# Interface mutations in a minibinder against a TRM112-like protein

## The starting design

The starting design is a 69-residue minibinder that lays two helices against the multifunctional methyltransferase subunit TRM112-like protein of Atta colombica.

Target sequence: MKLLTHNMLTSRAMKGVTVGYPLKIIARDIRVSEVDFNPEYIARIIPKLDWTVLWKAAESIGHVGELPQILIEDFETNEDFLKKAHHILLEVEVINGDLLCPESGRKFPINDGIPNMLLNEDEI

Starting binder sequence: NIKRLKELIKATIKNIKETMKALFNFLKMGEPSKEFYQVAYELASIIIRQIIKLIKLLIELKEEKKKQQ

Structure prediction before any mutation:
């Protein structure tokens, strides 16, 4: 699971869950791989993310590096910032672990980089 | 029981809708590349599993309704 994907996932479908975002990451296995850098794309997607959630997710798995906690001014032209964001968004993968709903305590397993978001009969 | 199946079907449809929104919004964000397709693949894989579950639940609901006739 890439952290870009994590930024978009919710547990709102669960009964009694009102916020359902963000899900907490419990990472057991992480893979880091090189991804071709597209600064224009990274600059375009950053405003569409919850930056605070991304930063806290990267910190929680030990991969935040030197990424600023608050989105910097004029980030669109700051190549060093865009490279750090690119690394966190696309190059860090959680291969095995869990996504935890803080409201319900439900864990959604991550296997081979894919979260299983299925709901059980007793969770609805 | 039919009531629990209907509630699970409703929650599964909501789950599909939420994840479909995420996929659609992601596809609007940029031009396709191998690595951006990996994120789309992750979202699509979640959705496909949910759709398979929905189909199974609809079949089960049909069978339960048949038992009450």

Binder helix 1 runs from the target's C-terminal residues E121 and I124, past A13, to the target helix that carries I45 and K48. After a short loop, helix 2 returns across the target's N-terminal residues and along its loop from I114 to L118.

All structures and effects on binding described here come from computation, not experiment. Each variant makes one mutation in the binder and is compared with the best design so far, on which it is built.

## The two ends of the interface

The first variant changes L to I at position 8, where the leucine rests against target E121 and I124. The modelled interaction is about as strong as before, and the mutation is not kept. Isoleucine touches the same residues, which suggests that rearranging a hydrocarbon side chain of this size offers the target nothing new.

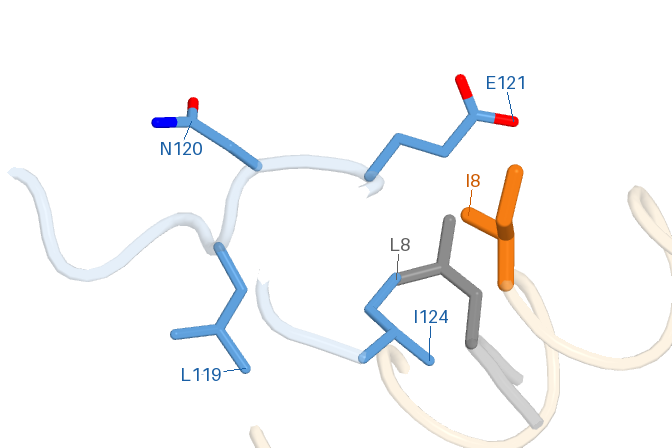
L to I at position 8, with the old side chain in gray, the new one in orange, and target L119, N120, E121 and I124 in blue. Dashes in these pictures mark polar contacts in a single prediction; a bond that most other predictions lack is treated as absent in the text.

Early in helix 2, F to G at position 36 removes a ring that lies against target Y41 and L90. This variant is predicted to bind more tightly and becomes the best design so far. Glycine only grazes target Y41, so its contacts do not explain the gain. The bulky ring may have hindered the seating of nearby residues.

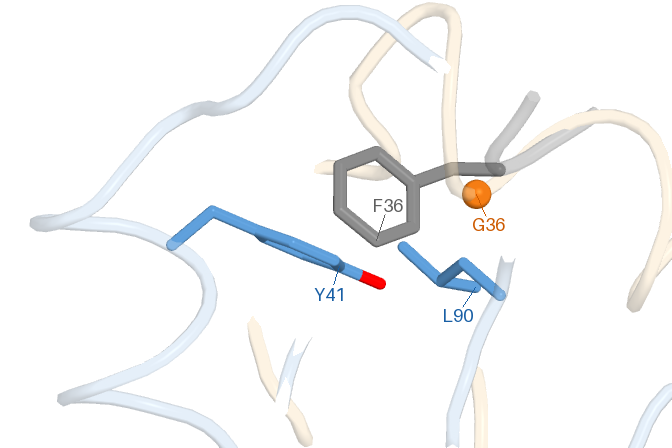
F to G at position 36, beside target Y41 and L90.

In the binder's loop, E to G at position 31 removes a glutamate in marginal contact with target Y41 and R44. The mutation is predicted to stabilize the complex and is carried forward. Glycine has no persistent partner, but binder S33 now meets target Y41, and binder E35 leaves target L90 to hydrogen-bond with N38. The backbone of binder M29 loses its hydrogen bond to target R44. A more flexible loop plausibly lets its neighbours settle better.

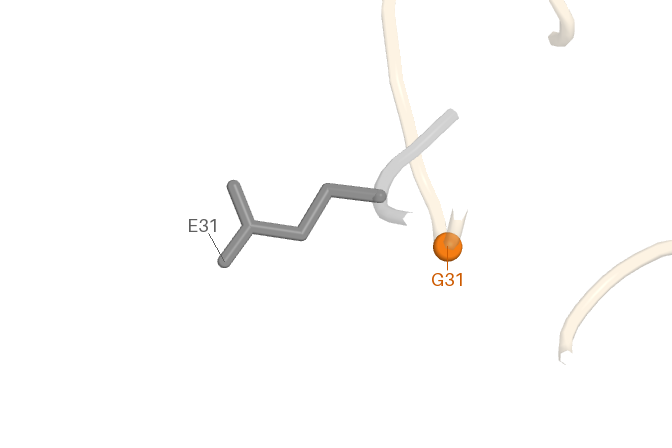
E to G at position 31, with no target residue near enough to be drawn.

## The central surface and its flanks

The mutation I to L at position 46 alters a side chain nestled against target L9, P115 and M117. The modelled interaction gets much weaker, so isoleucine stays. Leucine keeps target P115 and M117 but loses L9, and contacts shift elsewhere, including loss of the salt bridge between binder R4 and target E121. Because the two side chains are isomers, this hydrophobic patch probably selects for shape.

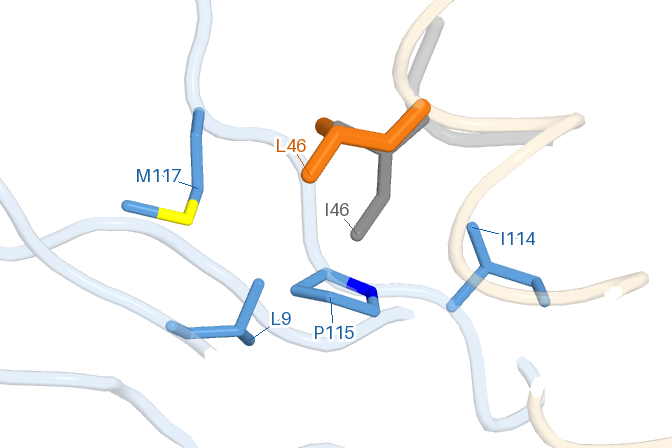
I to L at position 46, with target L9, I114, P115 and M117.

Back in the loop, S to E at position 33 replaces a serine that leans on target Y41. Predicted binding is essentially unchanged, and serine is retained. Glutamate preserves that contact and adds a salt bridge to target R44. At the edge of an interface, such a pair may only repay the cost of drawing both charges away from water.

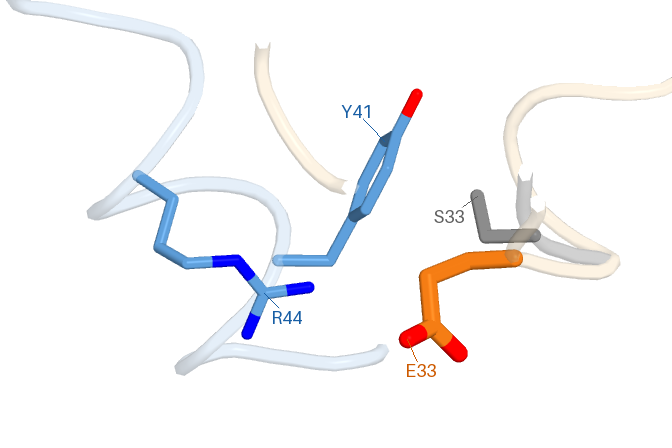
S to E at position 33, near target Y41 and R44.

The mutation L to Y at position 8 puts an aromatic ring in place of the leucine touching target E121 and I124. The variant is expected to be a stronger binder and takes over as the best design so far. Tyrosine keeps those partners, reaches target N120 and hydrogen-bonds to the backbone of target L119. Binder R4 also gains a hydrogen bond to the backbone of target E121. Greater reach and a hydroxyl group, which neither leucine nor isoleucine supplies, are the likely advantages.

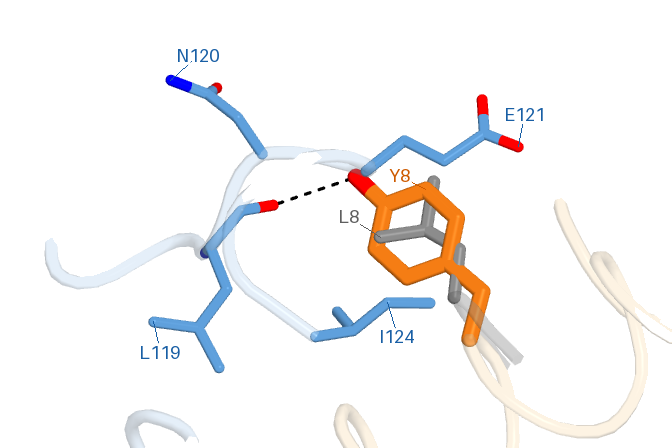
L to Y at position 8, with target L119, N120, E121 and I124.

## Contacts with the target's two termini

The mutation E to K at position 42 reverses a charge. The glutamate touches target M1, T5 and I114 and hydrogen-bonds to T5 and the backbone of K2, while lying close to the target's similarly charged E93. The change is predicted to destabilize the complex severely and is discarded. Lysine forms a salt bridge with target E93 and still touches I114, but loses the glutamate's hydrogen bonds. Those bonds appear to matter more than relief of the repulsion.

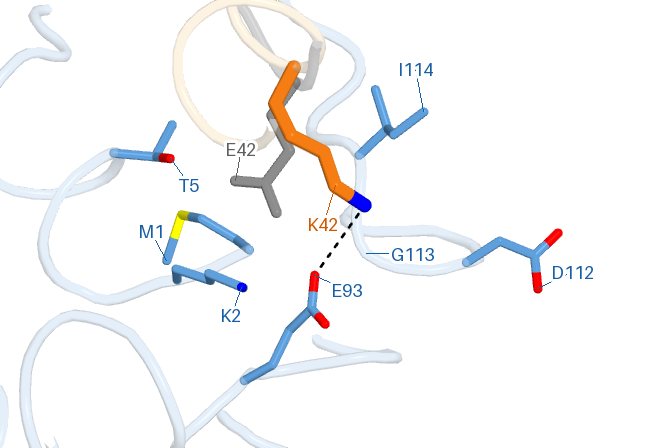
E to K at position 42, among target M1, K2, T5, E93 and I114.

On helix 1, R to V at position 4 replaces an arginine that contacts target E121 and I124, making a salt bridge with E121 and a hydrogen bond to its backbone. The variant is predicted to bind about as tightly, and arginine remains. Valine keeps only a simple contact with target E121, so the polar bonds seem to contribute little overall.

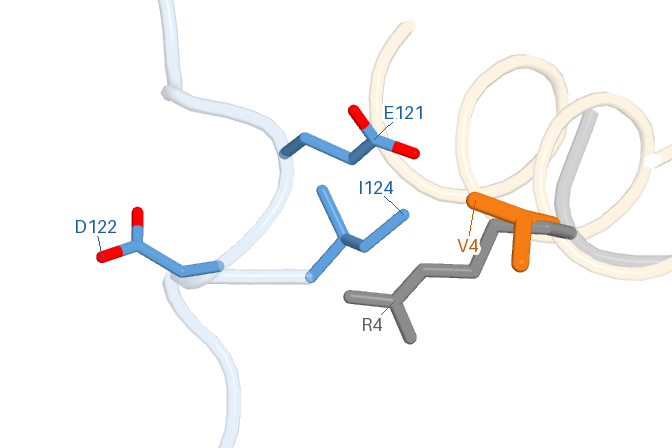
R to V at position 4, beside target E121, D122 and I124.

With R to S at position 4, the same arginine on target E121 and I124 gives way to a small polar residue. The modelled interaction holds roughly steady, and the mutation is not adopted. Serine scarcely reaches target E121, reinforcing the inference that this position is permissive.

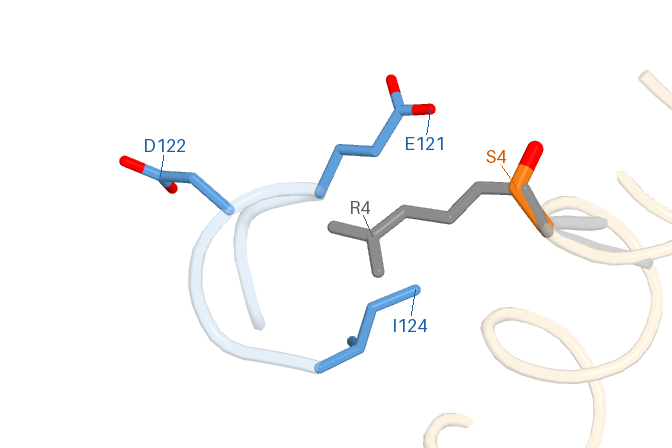
R to S at position 4, beside target E121, D122 and I124.

The mutation E to W at position 42 substitutes a large ring for the glutamate bonded to target T5 and the K2 backbone. This variant is expected to be a far weaker binder and is dropped. The prediction settles on no reliable bound arrangement, so new contacts cannot be described. Tryptophan cannot accept hydrogen bonds as a carboxylate does, and may also be too bulky.

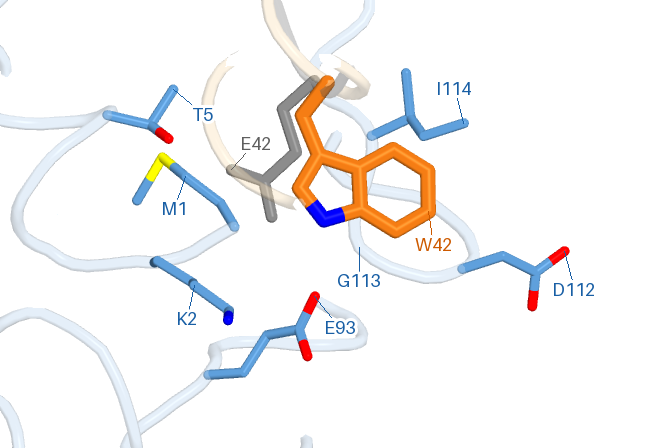
E to W at position 42, with target M1, K2, T5, E93 and I114.

One helical turn away, Q to R at position 38 changes a glutamine lying along target K2. There is little change in predicted binding, so glutamine stays. Arginine maintains that contact and adds a salt bridge to target E93, while binder L43 loses touch with target L9. As at position 33, the added charge pair seems to bring no net benefit.

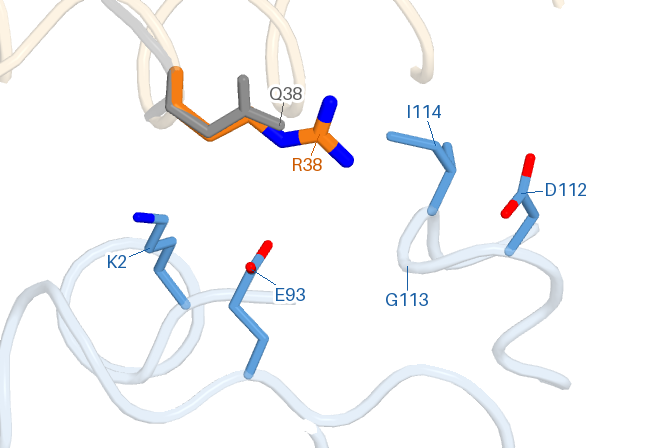
Q to R at position 38, near target K2, E93 and I114.

## The faces and edges of the binder helices

Near the end of helix 1, K to A at position 28 shortens a residue whose backbone hydrogen-bonds to target K48. The complex is predicted to be about equally stable, and lysine is retained. Alanine has only a faint contact with target K48, suggesting that neither the bond nor the long side chain is essential.

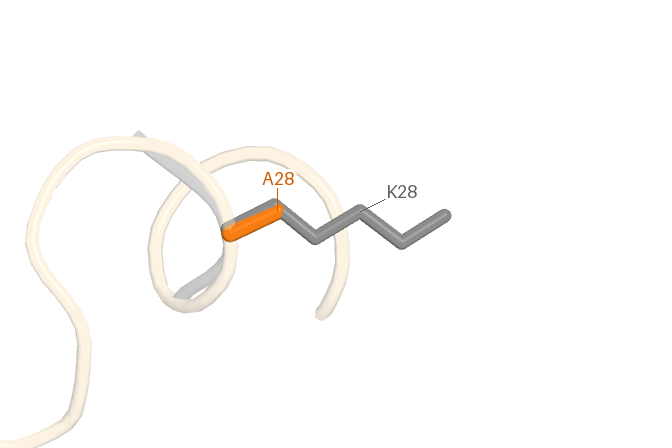
K to A at position 28, with no target residue close enough to show.

The mutation L to K at position 43 introduces a charge where leucine sits against target T5 and L9. The variant is predicted to bind much more weakly and is set aside. Lysine touches target M8 instead, while binder A22 and M29 lose contact with that methionine and binder N15 loses target L119. A charged group probably cannot replace leucine's fit on this largely nonpolar surface.

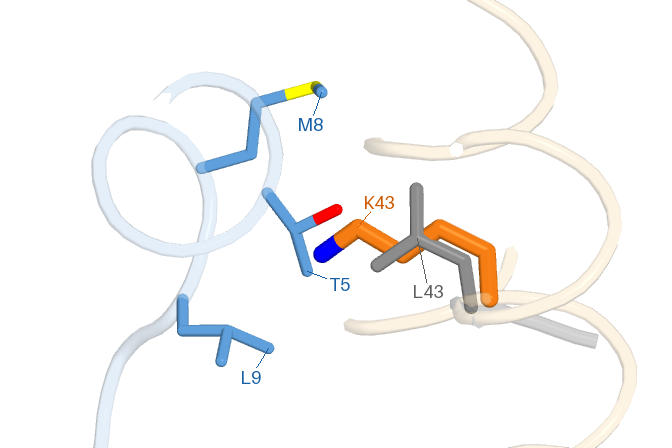
L to K at position 43, with target T5, M8 and L9.

The mutation S to M at position 45 lengthens a side chain adjoining target I114. The modelled interaction stays about the same, and serine is kept. Methionine finds no partner beyond target I114, so its extra length apparently goes unused.

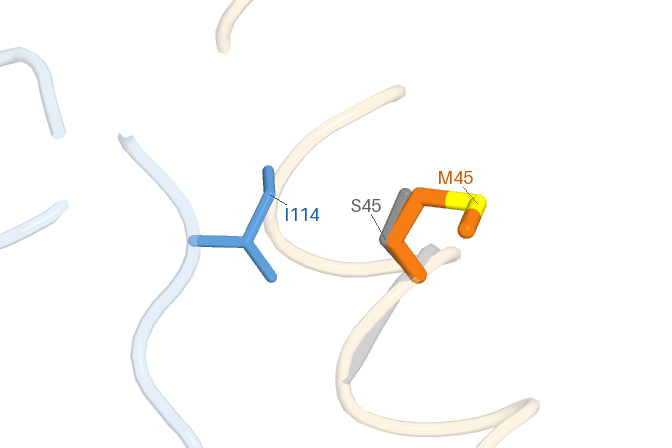
S to M at position 45, next to target I114.

In helix 1, K to N at position 14 replaces a lysine resting on target A13. This variant is expected to be a comparable binder and is not carried forward. Asparagine only brushes target A13, which implies that the contact is a minor one.

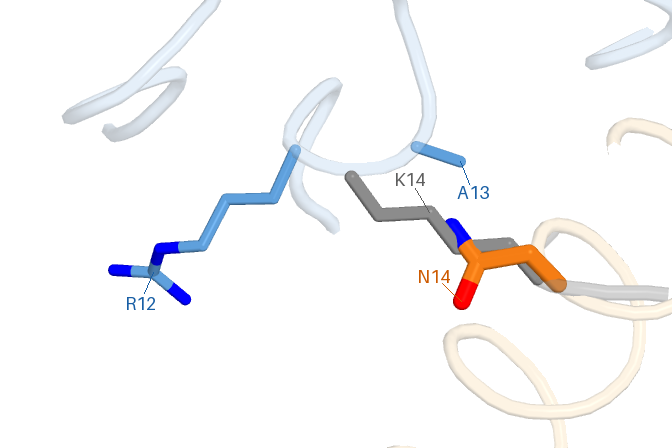
K to N at position 14, near target R12 and A13.

The mutation E to R at position 42 exchanges the glutamate, with its hydrogen bonds to target T5 and the K2 backbone, for a long basic side chain. The modelled interaction becomes far weaker, and glutamate stays. Arginine pairs with target E93 but lacks those hydrogen bonds and brings its charge close to target K2. Binder Q38 and V39 also lose contact with that lysine. All three replacements are consistent with a need for a hydrogen-bond acceptor here.

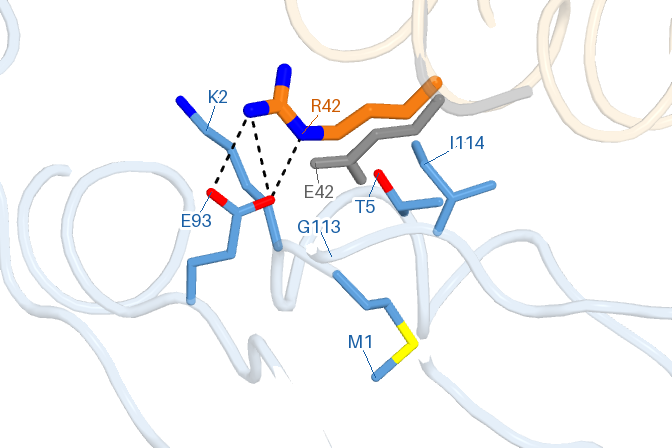
E to R at position 42, among target M1, K2, T5, E93 and I114.

At the start of helix 2, K to E at position 34 reverses the charge of a residue that hardly reaches target D36. Predicted stability is much the same, and lysine remains. Glutamate makes no lasting contact with the target, and binder F26 loses target M8. The position is probably too peripheral for its charge to matter.

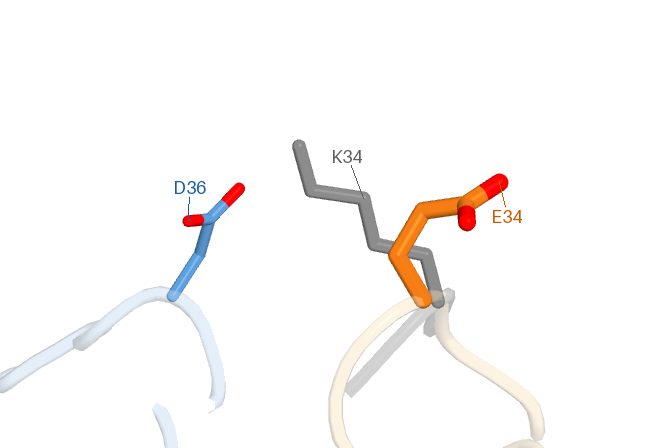
K to E at position 34, near target D36.

The mutation L to A at position 43 trims the leucine on target T5 and L9 to a methyl side chain. It is predicted to destabilize the complex greatly and is not kept. Alanine loses these partners and only skims target M8, while several other contacts rearrange. Taken with the lysine variant, this suggests that the site needs both nonpolar character and enough bulk.

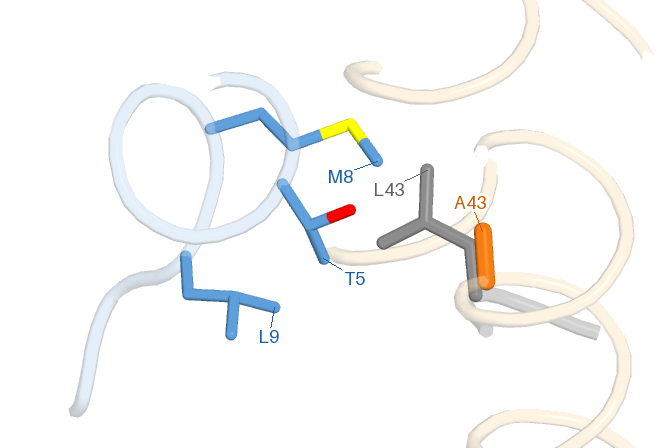
L to A at position 43, with target T5, M8 and L9.

The mutation V to L at position 39 enlarges a side chain seated among target K2, L4 and T5. The variant is expected to be a much weaker binder, so valine stays. Leucine keeps target L4 and T5 but trades K2 for M8. Among other shifts, the backbone of binder G30 loses its hydrogen bond to target R44, and binder S33 loses target Y41. The longer side chain may push this end of the binder out of position.

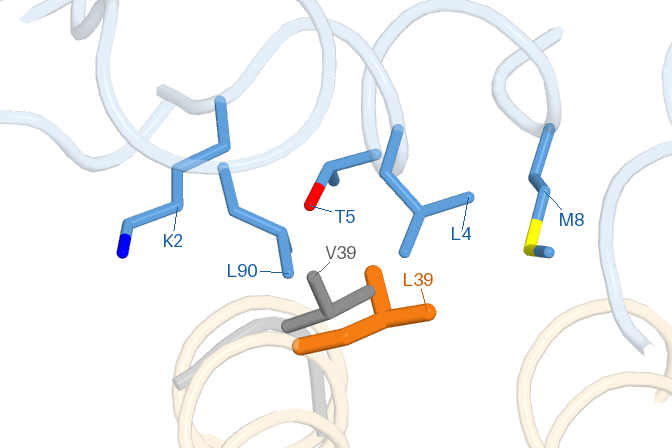
V to L at position 39, with target K2, L4, T5, M8 and L90.

## The interface as a whole

The best design overall carries L to Y at position 8, E to G at position 31 and F to G at position 36. It is predicted to bind far more tightly than the starting design, and its interface is modelled with confidence.

Final binder sequence: NIKRLKEYIKATIKNIKETMKALFNFLKMGGPSKEGYQVAYELASIIIRQIIKLIKLLIELKEEKKKQQ

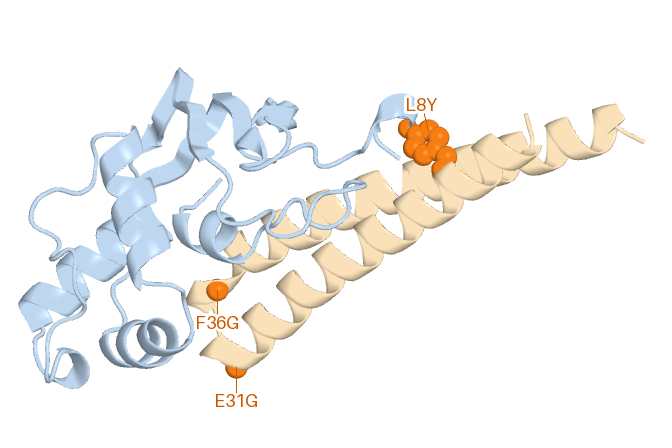
The whole final complex, with the target in pale blue, the binder in pale orange, and side chains that differ from the start as orange spheres.

The predictions favor an interface carried by binder positions 39, 42, 43 and 46 on helix 2. At position 42 they favor glutamate, hydrogen-bonded to target T5 and the K2 backbone despite the nearby E93. Around it they favor closely fitted hydrophobic side chains: binder V39 against target K2, L4 and T5, binder L43 against target T5 and L9, and binder I46 against target L9, P115 and M117. At the ends of the interface, they favor a tyrosine at position 8 that reaches the backbone of target L119, and glycines at positions 31 and 36, in and near the binder's loop.

The changes to avoid, by these predictions, are basic or bulky residues at position 42, a charged or very small residue at 43, and even the conservative switch to leucine at 39 or 46. Binder positions 4, 14, 28, 33, 34, 38 and 45 tolerate the substitutions tried, but added salt bridges at the edge of the interface bring no predicted gain.